# A minibinder interface on an AraC/XylS-type domain

## The target and its site

The target was an HTH araC/xylS-type domain-containing protein from the FCB group of bacteria. Proteins of this family are best known as DNA-binding regulators of transcription. The modelled sequence, which may be one domain of the protein, was as follows.

Target sequence: MTELNIKNMVCDRCIHVVKGELKKIGYETADVGLGYVKIDQNLNKESREKIGNLLSSFGFELLDSDKAKMIERIKNLVISRIHHTDELDLKVNWSTLLSTQLNHDYSFISSLFSSVEGITLEQYIIRQKIERVKELLFYDELSLKEIAYKLDYSSVQHLSTQFKKLQDKHLQILK

The site fell within target residues 131–175. It combined a helix running to Tyr139, a short loop from Asp140 to Leu142, and further helices carrying Leu144, Phe163 and Leu171. Hydrophobic side chains (Leu137, Phe138, Leu144, Phe163) were interspersed with charged ones (Lys134, Asp140, Glu141, Lys164, Asp168, Lys175).

Nothing was measured in a laboratory: structures and effects alike were computed, each effect being called from how a structure prediction model judged the interface.

## The starting interface

The starting binder was a 63-residue minibinder.

Starting sequence: MSDEEFMELVLKIVRAIKKFNNGKMSEEELKEFIKKVLQNDDDKDEDFKEALEFVFDIVKFRN

Backbone model:
């Protein structure tokens, strides 16, 4: 089984295009999803290059495993710091945390993340904070003031404005 | 309504739904809550509908 990570494959139409093209070159049973292709066999270098060249002709890019691993490590560090800690506040220097843990300077990490994910690392962090706000609202164990403090918002107003703004965008997309 | 007032409305609705689901609020009490929110003015009806969308998103994957 070979798993390929694909840059720019971010919509359902992309999935259909990639699946159709892989069928044409002999990979009819490939499992295609957002950002990935899984093939039931090992690929030699020639086959991997053929698939990569095909995808490039449609504006997609095959990510190497090291870049894909780095993106996953970035996401896991952010998720862990925001979602999996009981600390009373989220006062973190993200550039220091990420550069230290990943052993790369922050500009490299940030540029790689935006080039692959299509959003900035800062936007991703805000999205994760808002998901944590939803969880904390559901648990109903903290006041709005306590939630704002915990997630490093300057005020309840700042939290409320950011939450409504991002949730309005999220709900509009689902419609 | 302000963003902070909207957030407080969302939280009130989450609390009411959790109490109803847990048996700590009767159906009649829930109806009275809804009546009180909607009777304040016409603007509250649209804000209430929007707040319900937020609440459904909040509770959708957590029960």
């Amino acid at each position: 089984m070979t798993e390929l990570n694909i840059k720019n494959m971010v919509c359902d139409r992309c999935i259909h295009v990639v699946k159709g093209e892989l069928k044409k070159i002999g990979y009819e049973t490939a499992d295609v999803g957002l950002g990935y292709v899984k093939i039931d066999q090992n690929l030699n270098k020639e086959s991997r290059e053929k698939i990569g060249n095909l995808l490039s002709s449609f504006g997609f890019e095959l990510l190497d495993s090291d870049k894909a691993k780095m993106i996953e490590r970035i996401k896991n560090l952010v998720i862990s710091r925001i979602h999996h800690t009981d600390e009373l506040d989220l006062k973190v220097n993200w550039s220091t945390l990420l550069s230290t843990q990943l052993n790369h300077d922050y500009s490299f990490i940030s540029s790689l993340f935006s080039s692959v994910e299509g959003i900035t690392l800062e936007q991703y962090i805000i999205r994760q904070k808002i998901e944590r706000v939803k969880e904390l609202l559901f648990y109903d164990e903290l006041s709005l003031k306590e939630i704002a403090y915990k997630l490093d918002y300057s005020s309840v107003q700042h939290l409320s404005t950011q939450f409504k703004k991002l949730q309005d965008k999220h709900l509009q997309i689902l419609k | 309504m302000s963003d902070e007032e909207f957030m407080e409305l969302v939280l009130k609705i989450v609390r009411a739904i959790k109490k109803f689901n847990n048996g700590k609020m009767s159906e009649e009490e829930l109806k009275e809550f809804i009546k009180k929110v909607l009777q304040n003015d016409d603007d509250k009806d649209e804000d209430f509908k929007e707040a319900l969308e937020f609440v459904f998103d909040i509770v959708k994957f957590r029960n």

Binder helices 1 and 3 made the contacts. On helix 1, Met7 sat among Leu137, Leu144, Ser160 and Phe163, while Lys18 hydrogen-bonded to the backbone of Phe138 and Tyr139. On helix 3, Phe54 covered Phe163 and Leu171, and Asp57 formed a salt bridge with Lys134. Residues numbered 1–63 belong to the binder, and those from 131 upward to the target. A mutant replaced the template only if it was predicted to bind better.

## Helix 1 and its polar contacts

In comparison to the template, the D3L/L11I/R15Q/R62L mutant showed a large predicted loss of affinity for the target. In the template, Asp3 hydrogen-bonded to Thr161, Leu11 lightly brushed Leu137, Asp140 and Leu144, Arg15 paired with Asp140, and Arg62 on helix 3 lay over Lys134, Glu135 and Phe138. The mutant had no dependable modelled placement, so its new contacts could not be read. Losing three charged side chains may have contributed, but the mutations were not separated.

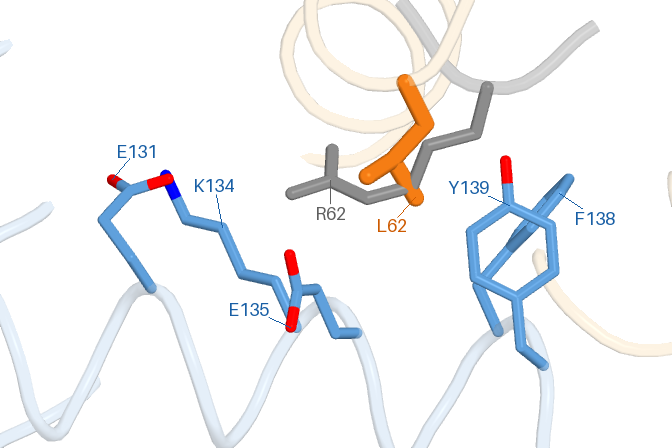
Close-up of R62L, with the old side chain in gray, the new one in orange and target residues Glu131, Lys134, Glu135, Phe138 and Tyr139 in blue. Only one of the repeated predictions is pictured each time, with dashes for its possible hydrogen bonds; the discussion ignores those that don't recur across predictions.

For the K18I/E53S mutant, the interface was predicted to bind no differently. Ile18 exchanged the backbone hydrogen bonds of Lys18 for contact with Phe138. On helix 3, Ser53 gave up the salt bridge between Glu53 and Lys175, keeping only a faint touch on Leu171. Arg15 gained hydrogen bonds to the backbone of Leu136 and Leu137, which may have offset the losses. The template was kept.

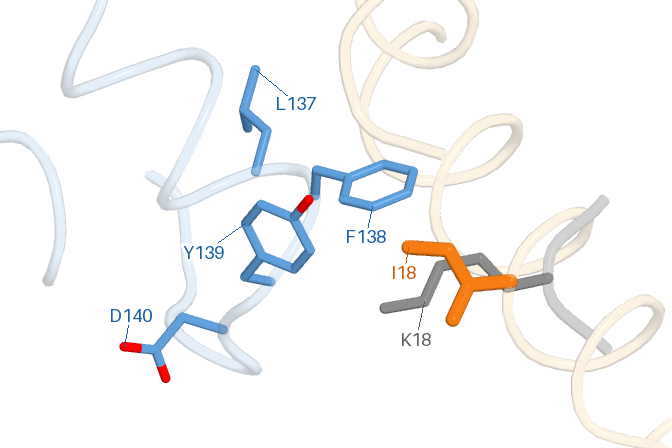
Close-up of K18I beside target residues Leu137, Phe138, Tyr139 and Asp140.

Seemingly, the predicted affinity of the E8D/L11I mutant was the same as that of the template, which stayed in place. Asp8, a shorter acid than Glu8, had less contact with Leu144, whereas Ile11 rested more firmly on Leu137 and Leu144. These small changes probably balanced. L11I was therefore tolerated in this pairing.

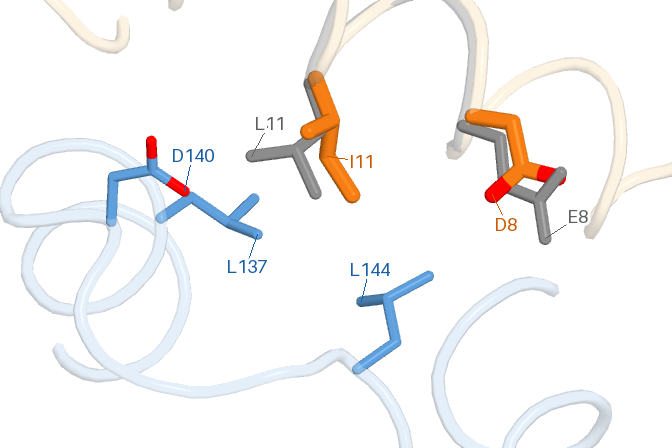
Close-up of L11I and E8D beside target residues Leu137, Asp140 and Leu144.

## Phe6 and the Phe138 end of helix 3

F6A/R15K/I58F/R62Y in the binder was predicted to weaken binding to the target greatly. Phe6 had covered Lys164, Arg15 had paired with Asp140, and Ile58 and Arg62 had both leaned on Lys134 and Phe138. No reliable arrangement emerged for the replacements. Alanine offers much less surface than phenylalanine, a possible part of the loss, though four mutations changed together.

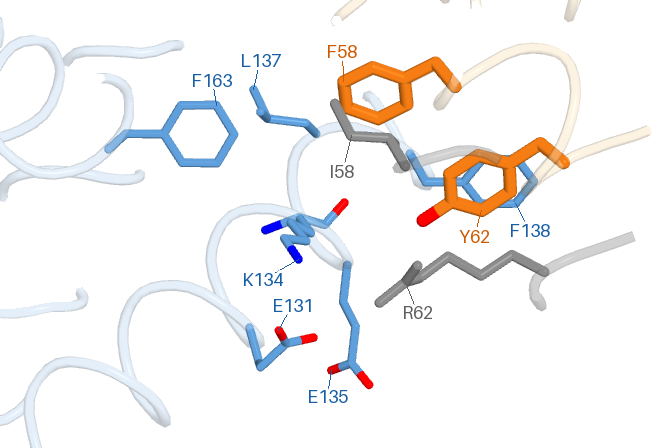
Close-up of R62Y and I58F, laid onto the earlier design's pose, with target residues Lys134, Glu135, Leu137 and Phe138 among those drawn.

In comparison to the template, the F6W/E8Y mutant showed a predicted loss of affinity for the target. Trp6 kept Lys164 and added Phe163, and Tyr8 still met Leu144. Elsewhere, however, Phe54 lost Lys164 and Leu171, and Lys18 lost its hydrogen bond to the backbone of Tyr139. The larger aromatic side chains may have disturbed these neighbouring contacts.

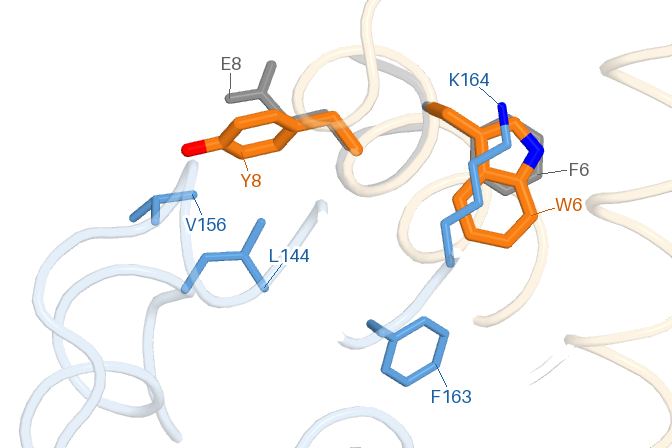
Close-up of F6W and E8Y beside target residues Leu144, Val156, Phe163 and Lys164.

For the V10T/N21L/D57Y/R62F mutant, the interface was predicted to bind far worse. Val10 and Asn21 had no steady target contact. Asp57, by contrast, had bridged to Lys134, hydrogen-bonded to Gln167 and His170, and touched Leu171. Arg62 had covered Lys134, Glu135 and Phe138. The mutant's pose was too uncertain to show what replaced them. Tyrosine lacks the negative charge that suited Lys134, a plausible contributor.

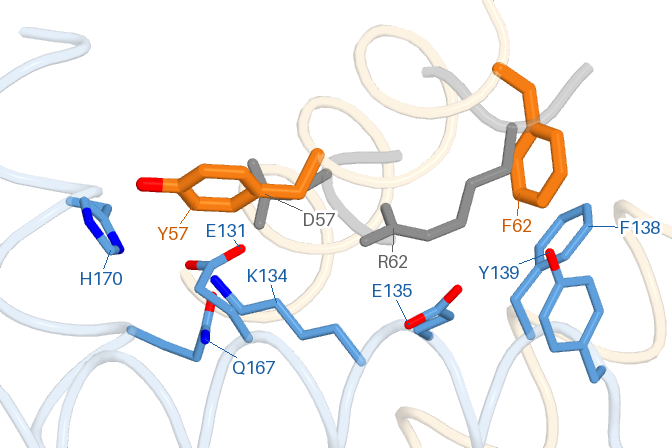
Close-up of D57Y and R62F, with target residues Lys134, Phe138, Gln167 and His170 among those drawn.

## The start of helix 1 and the Lys175 side

Seemingly, the predicted affinity of the D3E/E4A/E8K/N63D mutant was much lower than that of the template. Asp3 had met Ser160 and Thr161, Glu4 had lain against Val156, Glu8 had touched Leu144, and Asn63 had only grazed Phe138. Their replacements could not be placed with confidence. Alanine leaves little side chain to cover Val156, which may have mattered, but the contacts cannot divide the loss among the four.

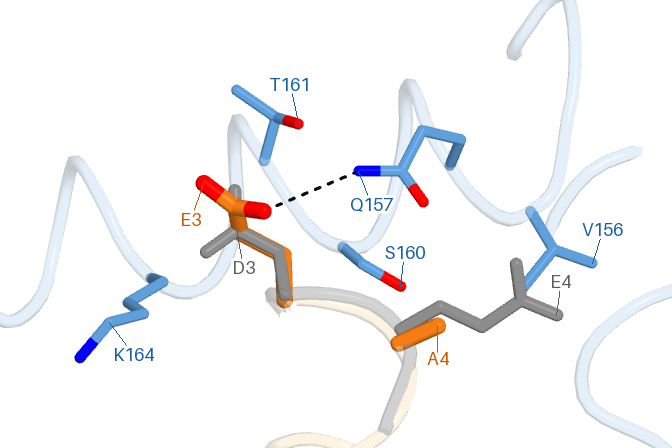
Close-up of D3E and E4A beside target residues Val156, Gln157, Ser160, Thr161 and Lys164.

K18I/E53L/D57E/V59I in the binder was predicted to weaken binding to the target. Ile18 again replaced backbone hydrogen bonds with contact on Phe138, Leu53 exchanged the Lys175 salt bridge for Leu171, and Ile59 stayed on Phe138 as Val59 had. Glu57 kept Leu171 but lost Lys134, Gln167 and His170. Although Glu57 retained the charge, its extra length may have suited these partners less well.

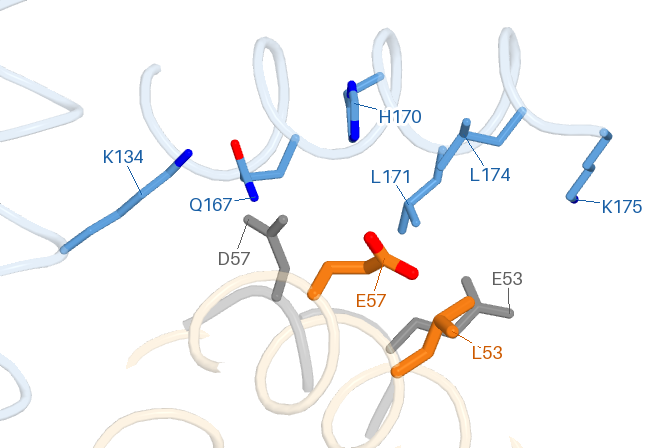
Close-up of D57E and E53L, with target residues Lys134, Gln167, His170 and Lys175 among those drawn.

## Phe6, Met7 and Ile58

In comparison to the template, the F6D/I58V mutant showed a large predicted loss of affinity for the target. Phe6 had covered Lys164, and Ile58 had packed against Lys134 and Phe138. An acid near Lys164 might look favorable on charge alone, yet no trustworthy pose was found. Both replacements are smaller than the originals, so lost hydrophobic cover is one possible reason.

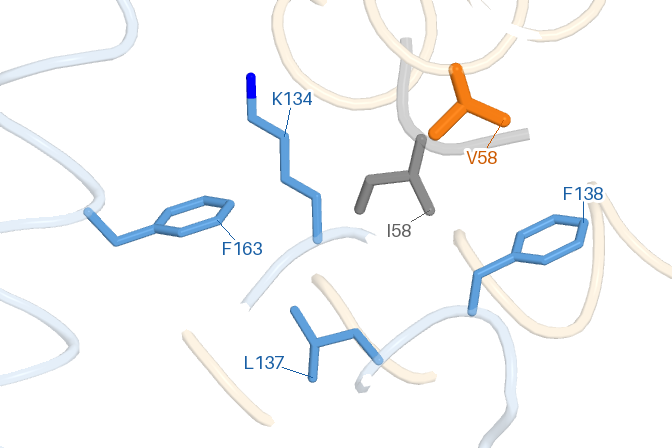
Close-up of I58V beside target residues Lys134, Leu137, Phe138 and Phe163.

For the F6T/E53Q mutant, the interface was predicted to bind worse. Thr6 replaced the aromatic cover over Lys164, and Gln53 removed the charge that had paired with Lys175. The new contacts remained unresolved. The smaller, more polar Thr6 may have been a poor substitute for Phe6, but its effect was not isolated.

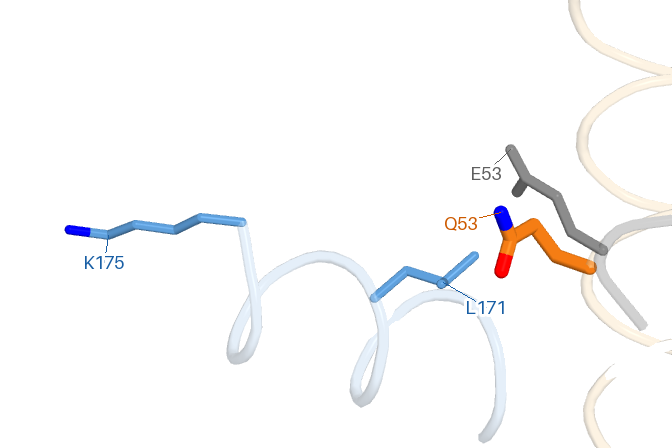
Close-up of E53Q beside target residues Leu171 and Lys175.

Seemingly, the predicted affinity of the M7Y/I58M mutant was much lower than that of the template. Met7 had filled the space between Leu137, Leu144, Ser160 and Phe163, while Ile58 had met Lys134 and Phe138. The model offered no firm placement for either new side chain. Tyrosine's bulky ring may not have fitted where flexible methionine did.

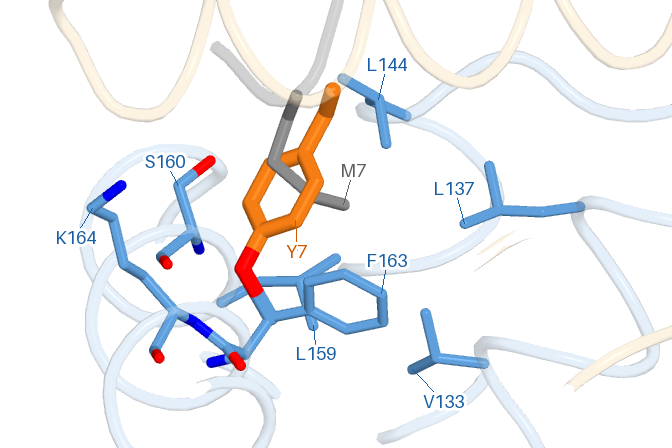
Close-up of M7Y, with target residues Leu137, Leu144, Ser160 and Phe163 among those drawn.

## The Phe138–Glu141 turn

V14T/K18R in the binder was predicted to strengthen binding to the target greatly, and the mutant became the new template. Thr14 made fuller contact with Leu137 and Phe138 than Val14 had. Arg18 kept the backbone hydrogen bonds to Phe138 and Tyr139, added one to Asp140, covered Phe138 and formed a salt bridge with Glu141. Arginine's larger charged group probably suited this polar turn, even though Arg15 lost its salt bridge with Asp140. The two mutations were not tested apart.

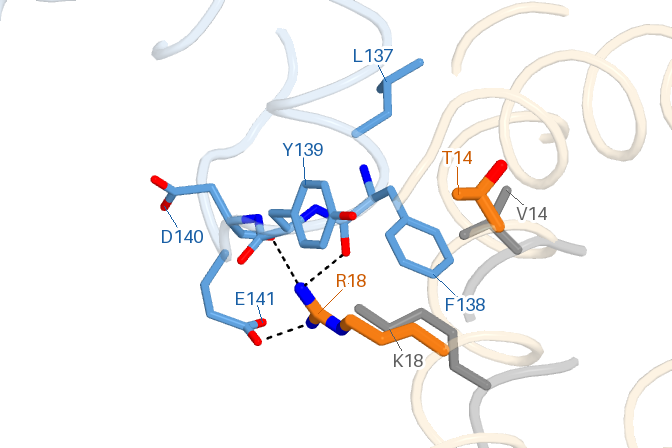
Close-up of K18R and V14T beside target residues Leu137, Phe138, Tyr139, Asp140 and Glu141.

In comparison to the template, the M7L/R62F mutant showed a predicted loss of affinity for the target. Leu7 kept most of Met7's contacts but lost Leu137. Phe62 gained Lys134 and Glu135 and made a hydrogen bond to Tyr139 through its own backbone. The added contacts do not explain the loss; removing Arg62's positive charge near Glu135 is one possibility.

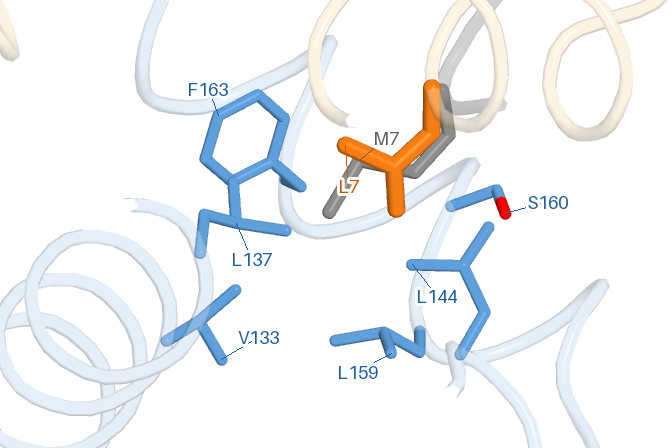
Close-up of M7L, with target residues Leu137, Leu144, Leu159 and Phe163 among those drawn.

## Along helix 3

For the E50P/E53D/I58F/R62Y mutant, the interface was predicted to bind far worse. Glu50 had sat near the like-charged Asp168, Glu53 had paired with Lys175, Ile58 had met Lys134, and Arg62 had touched Phe138 and Tyr139. No new contacts could be assigned. Proline commonly disrupts helices, so Pro50 may have disturbed helix 3, though the other mutations could also have contributed.

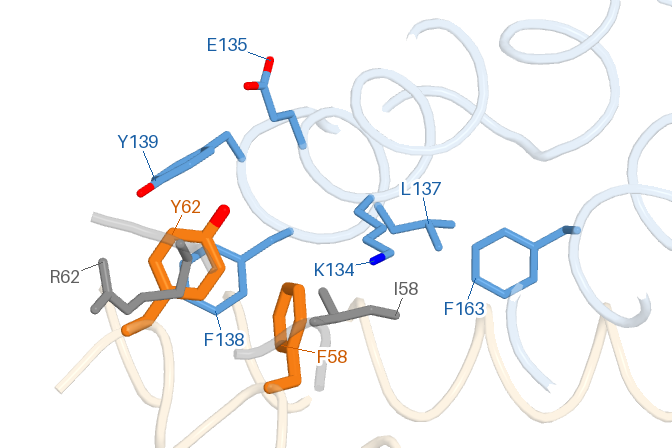
Close-up of R62Y and I58F, laid onto the earlier design's pose, with target residues Lys134, Phe138 and Tyr139 among those drawn.

Seemingly, the predicted affinity of the L11M/L38R/F54Y/F61E mutant was higher than that of the template, which it replaced. Met11 kept Leu137 and Leu144, and Arg38, in a loop, had no steady target contact. Tyr54 retained most of Phe54's contacts and added hydrogen bonds to Asp168 and the backbone of Lys164. Glu61 came near the like-charged Glu131, an unfavorable feature. Tyrosine's added hydroxyl offers a likely reason for the gain, but no single mutation was isolated.

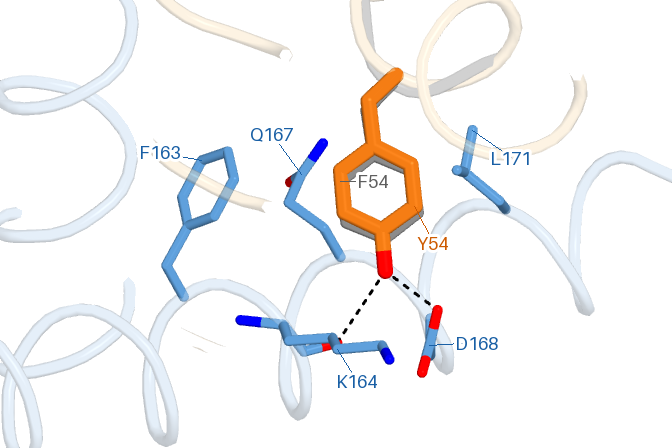
Close-up of F54Y beside target residues Phe163, Lys164, Gln167, Asp168 and Leu171.

## Both helices revisited

E4D/I58L in the binder was predicted to weaken binding to the target greatly. Glu4 had rested on Val156, and Ile58 on Lys134 and Phe138. The replacements had no settled pose. Both changes were modest, and the contacts do not explain so large a loss; the shorter Asp4 may simply have covered Val156 less well.

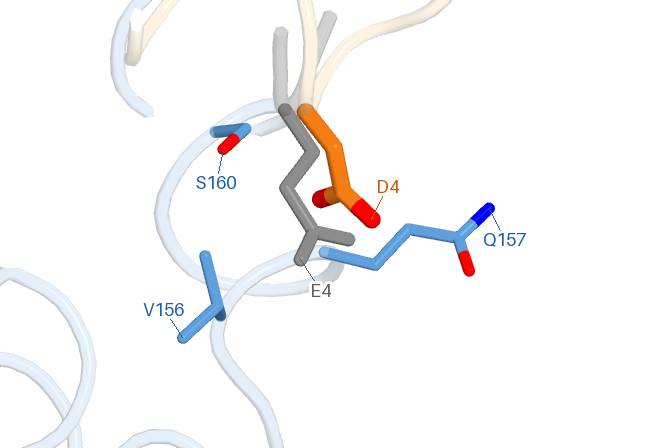
Close-up of E4D beside target residues Val156, Gln157 and Ser160.

In comparison to the template, the M7L/M11R/N22Q/E50T mutant showed a predicted loss of affinity for the target. Leu7 and Arg11 kept the contacts of the methionines they replaced, and position 22 stayed clear of the target. Thr50 removed the like charge near Asp168, yet no net benefit followed. Val10 lost Phe163. Placing charged Arg11 against Leu137 and Leu144 may have been costly.

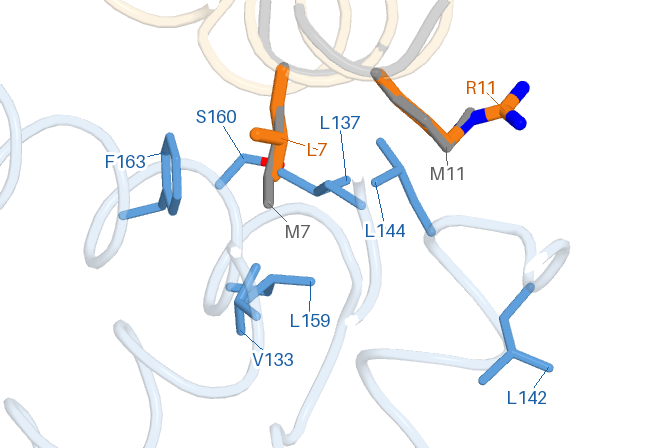
Close-up of M7L and M11R, with target residues Leu137, Leu144, Leu159 and Phe163 among those drawn.

For the D3Y/M7D/R18E/E53N mutant, the interface was predicted to bind far worse. Asp3 had hydrogen-bonded to Thr161, Met7 had occupied the Leu144–Phe163 pocket, Arg18 had paired with Glu141, and Glu53 had paired with Lys175. No credible placement was obtained for the mutant. Glu18 would bring a negative charge towards Glu141, a likely contributor among four simultaneous mutations.

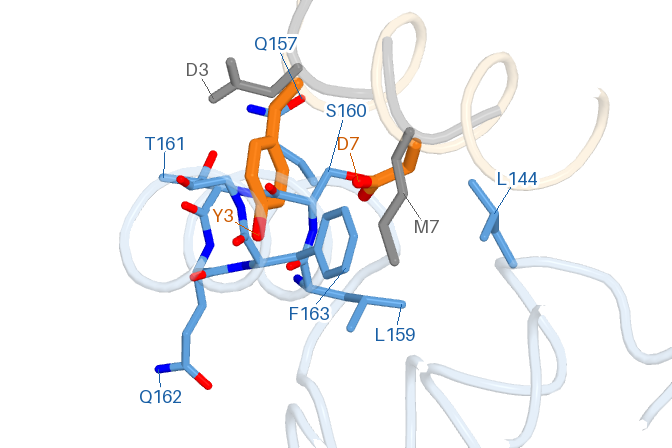
Close-up of M7D and D3Y, laid onto the earlier design's pose, with target residues Leu144, Ser160, Thr161 and Phe163 among those drawn.

## The final binder

The best design overall was the L11M/L38R/F54Y/F61E mutant, which also carried V14T/K18R. Its predicted binding was far better than that of the starting design, and its modelled interface was confident.

Final sequence: MSDEEFMELVMKITRAIRKFNNGKMSEEELKEFIKKVRQNDDDKDEDFKEALEYVFDIVKERN

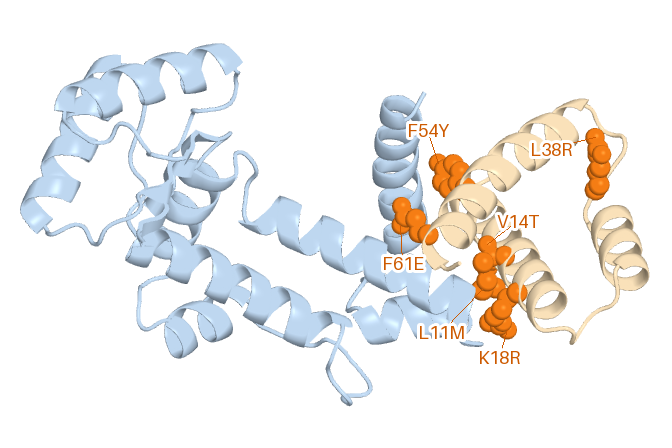
The whole final complex, with the target in pale blue, the binder in pale orange and the side chains that differ from the start as orange spheres.

## What this target wants from a binder

The predictions favor a hydrophobic core edged with matched charges. On helix 1, they favor Met7 among Leu144, Leu159 and Phe163, and an uncharged, hydrophobic residue at position 11. They also favor Phe6 over Lys164 and Asp3 beside Thr161. Arg18 is the preferred choice at the Phe138–Glu141 turn, with Thr14 alongside it, although their shares of the gain are unknown.

On helix 3, the predictions favor an aromatic residue with a hydroxyl at position 54, Asp57 facing Lys134, Gln167 and His170, Ile58 against Phe138, and Arg62 near Glu131. Every substitution tried at 57, 58 or 62 accompanied a predicted loss, but always alongside other mutations. Glu53 can pair with Lys175, yet E53S was tolerated once, so that salt bridge seems dispensable in some settings.

The features to avoid are an acid facing Glu141, a charge against Leu137 and Leu144, and proline within helix 3. Glu50 and Glu61 still lie near like charges in the final design, and whether relieving either would help remains open.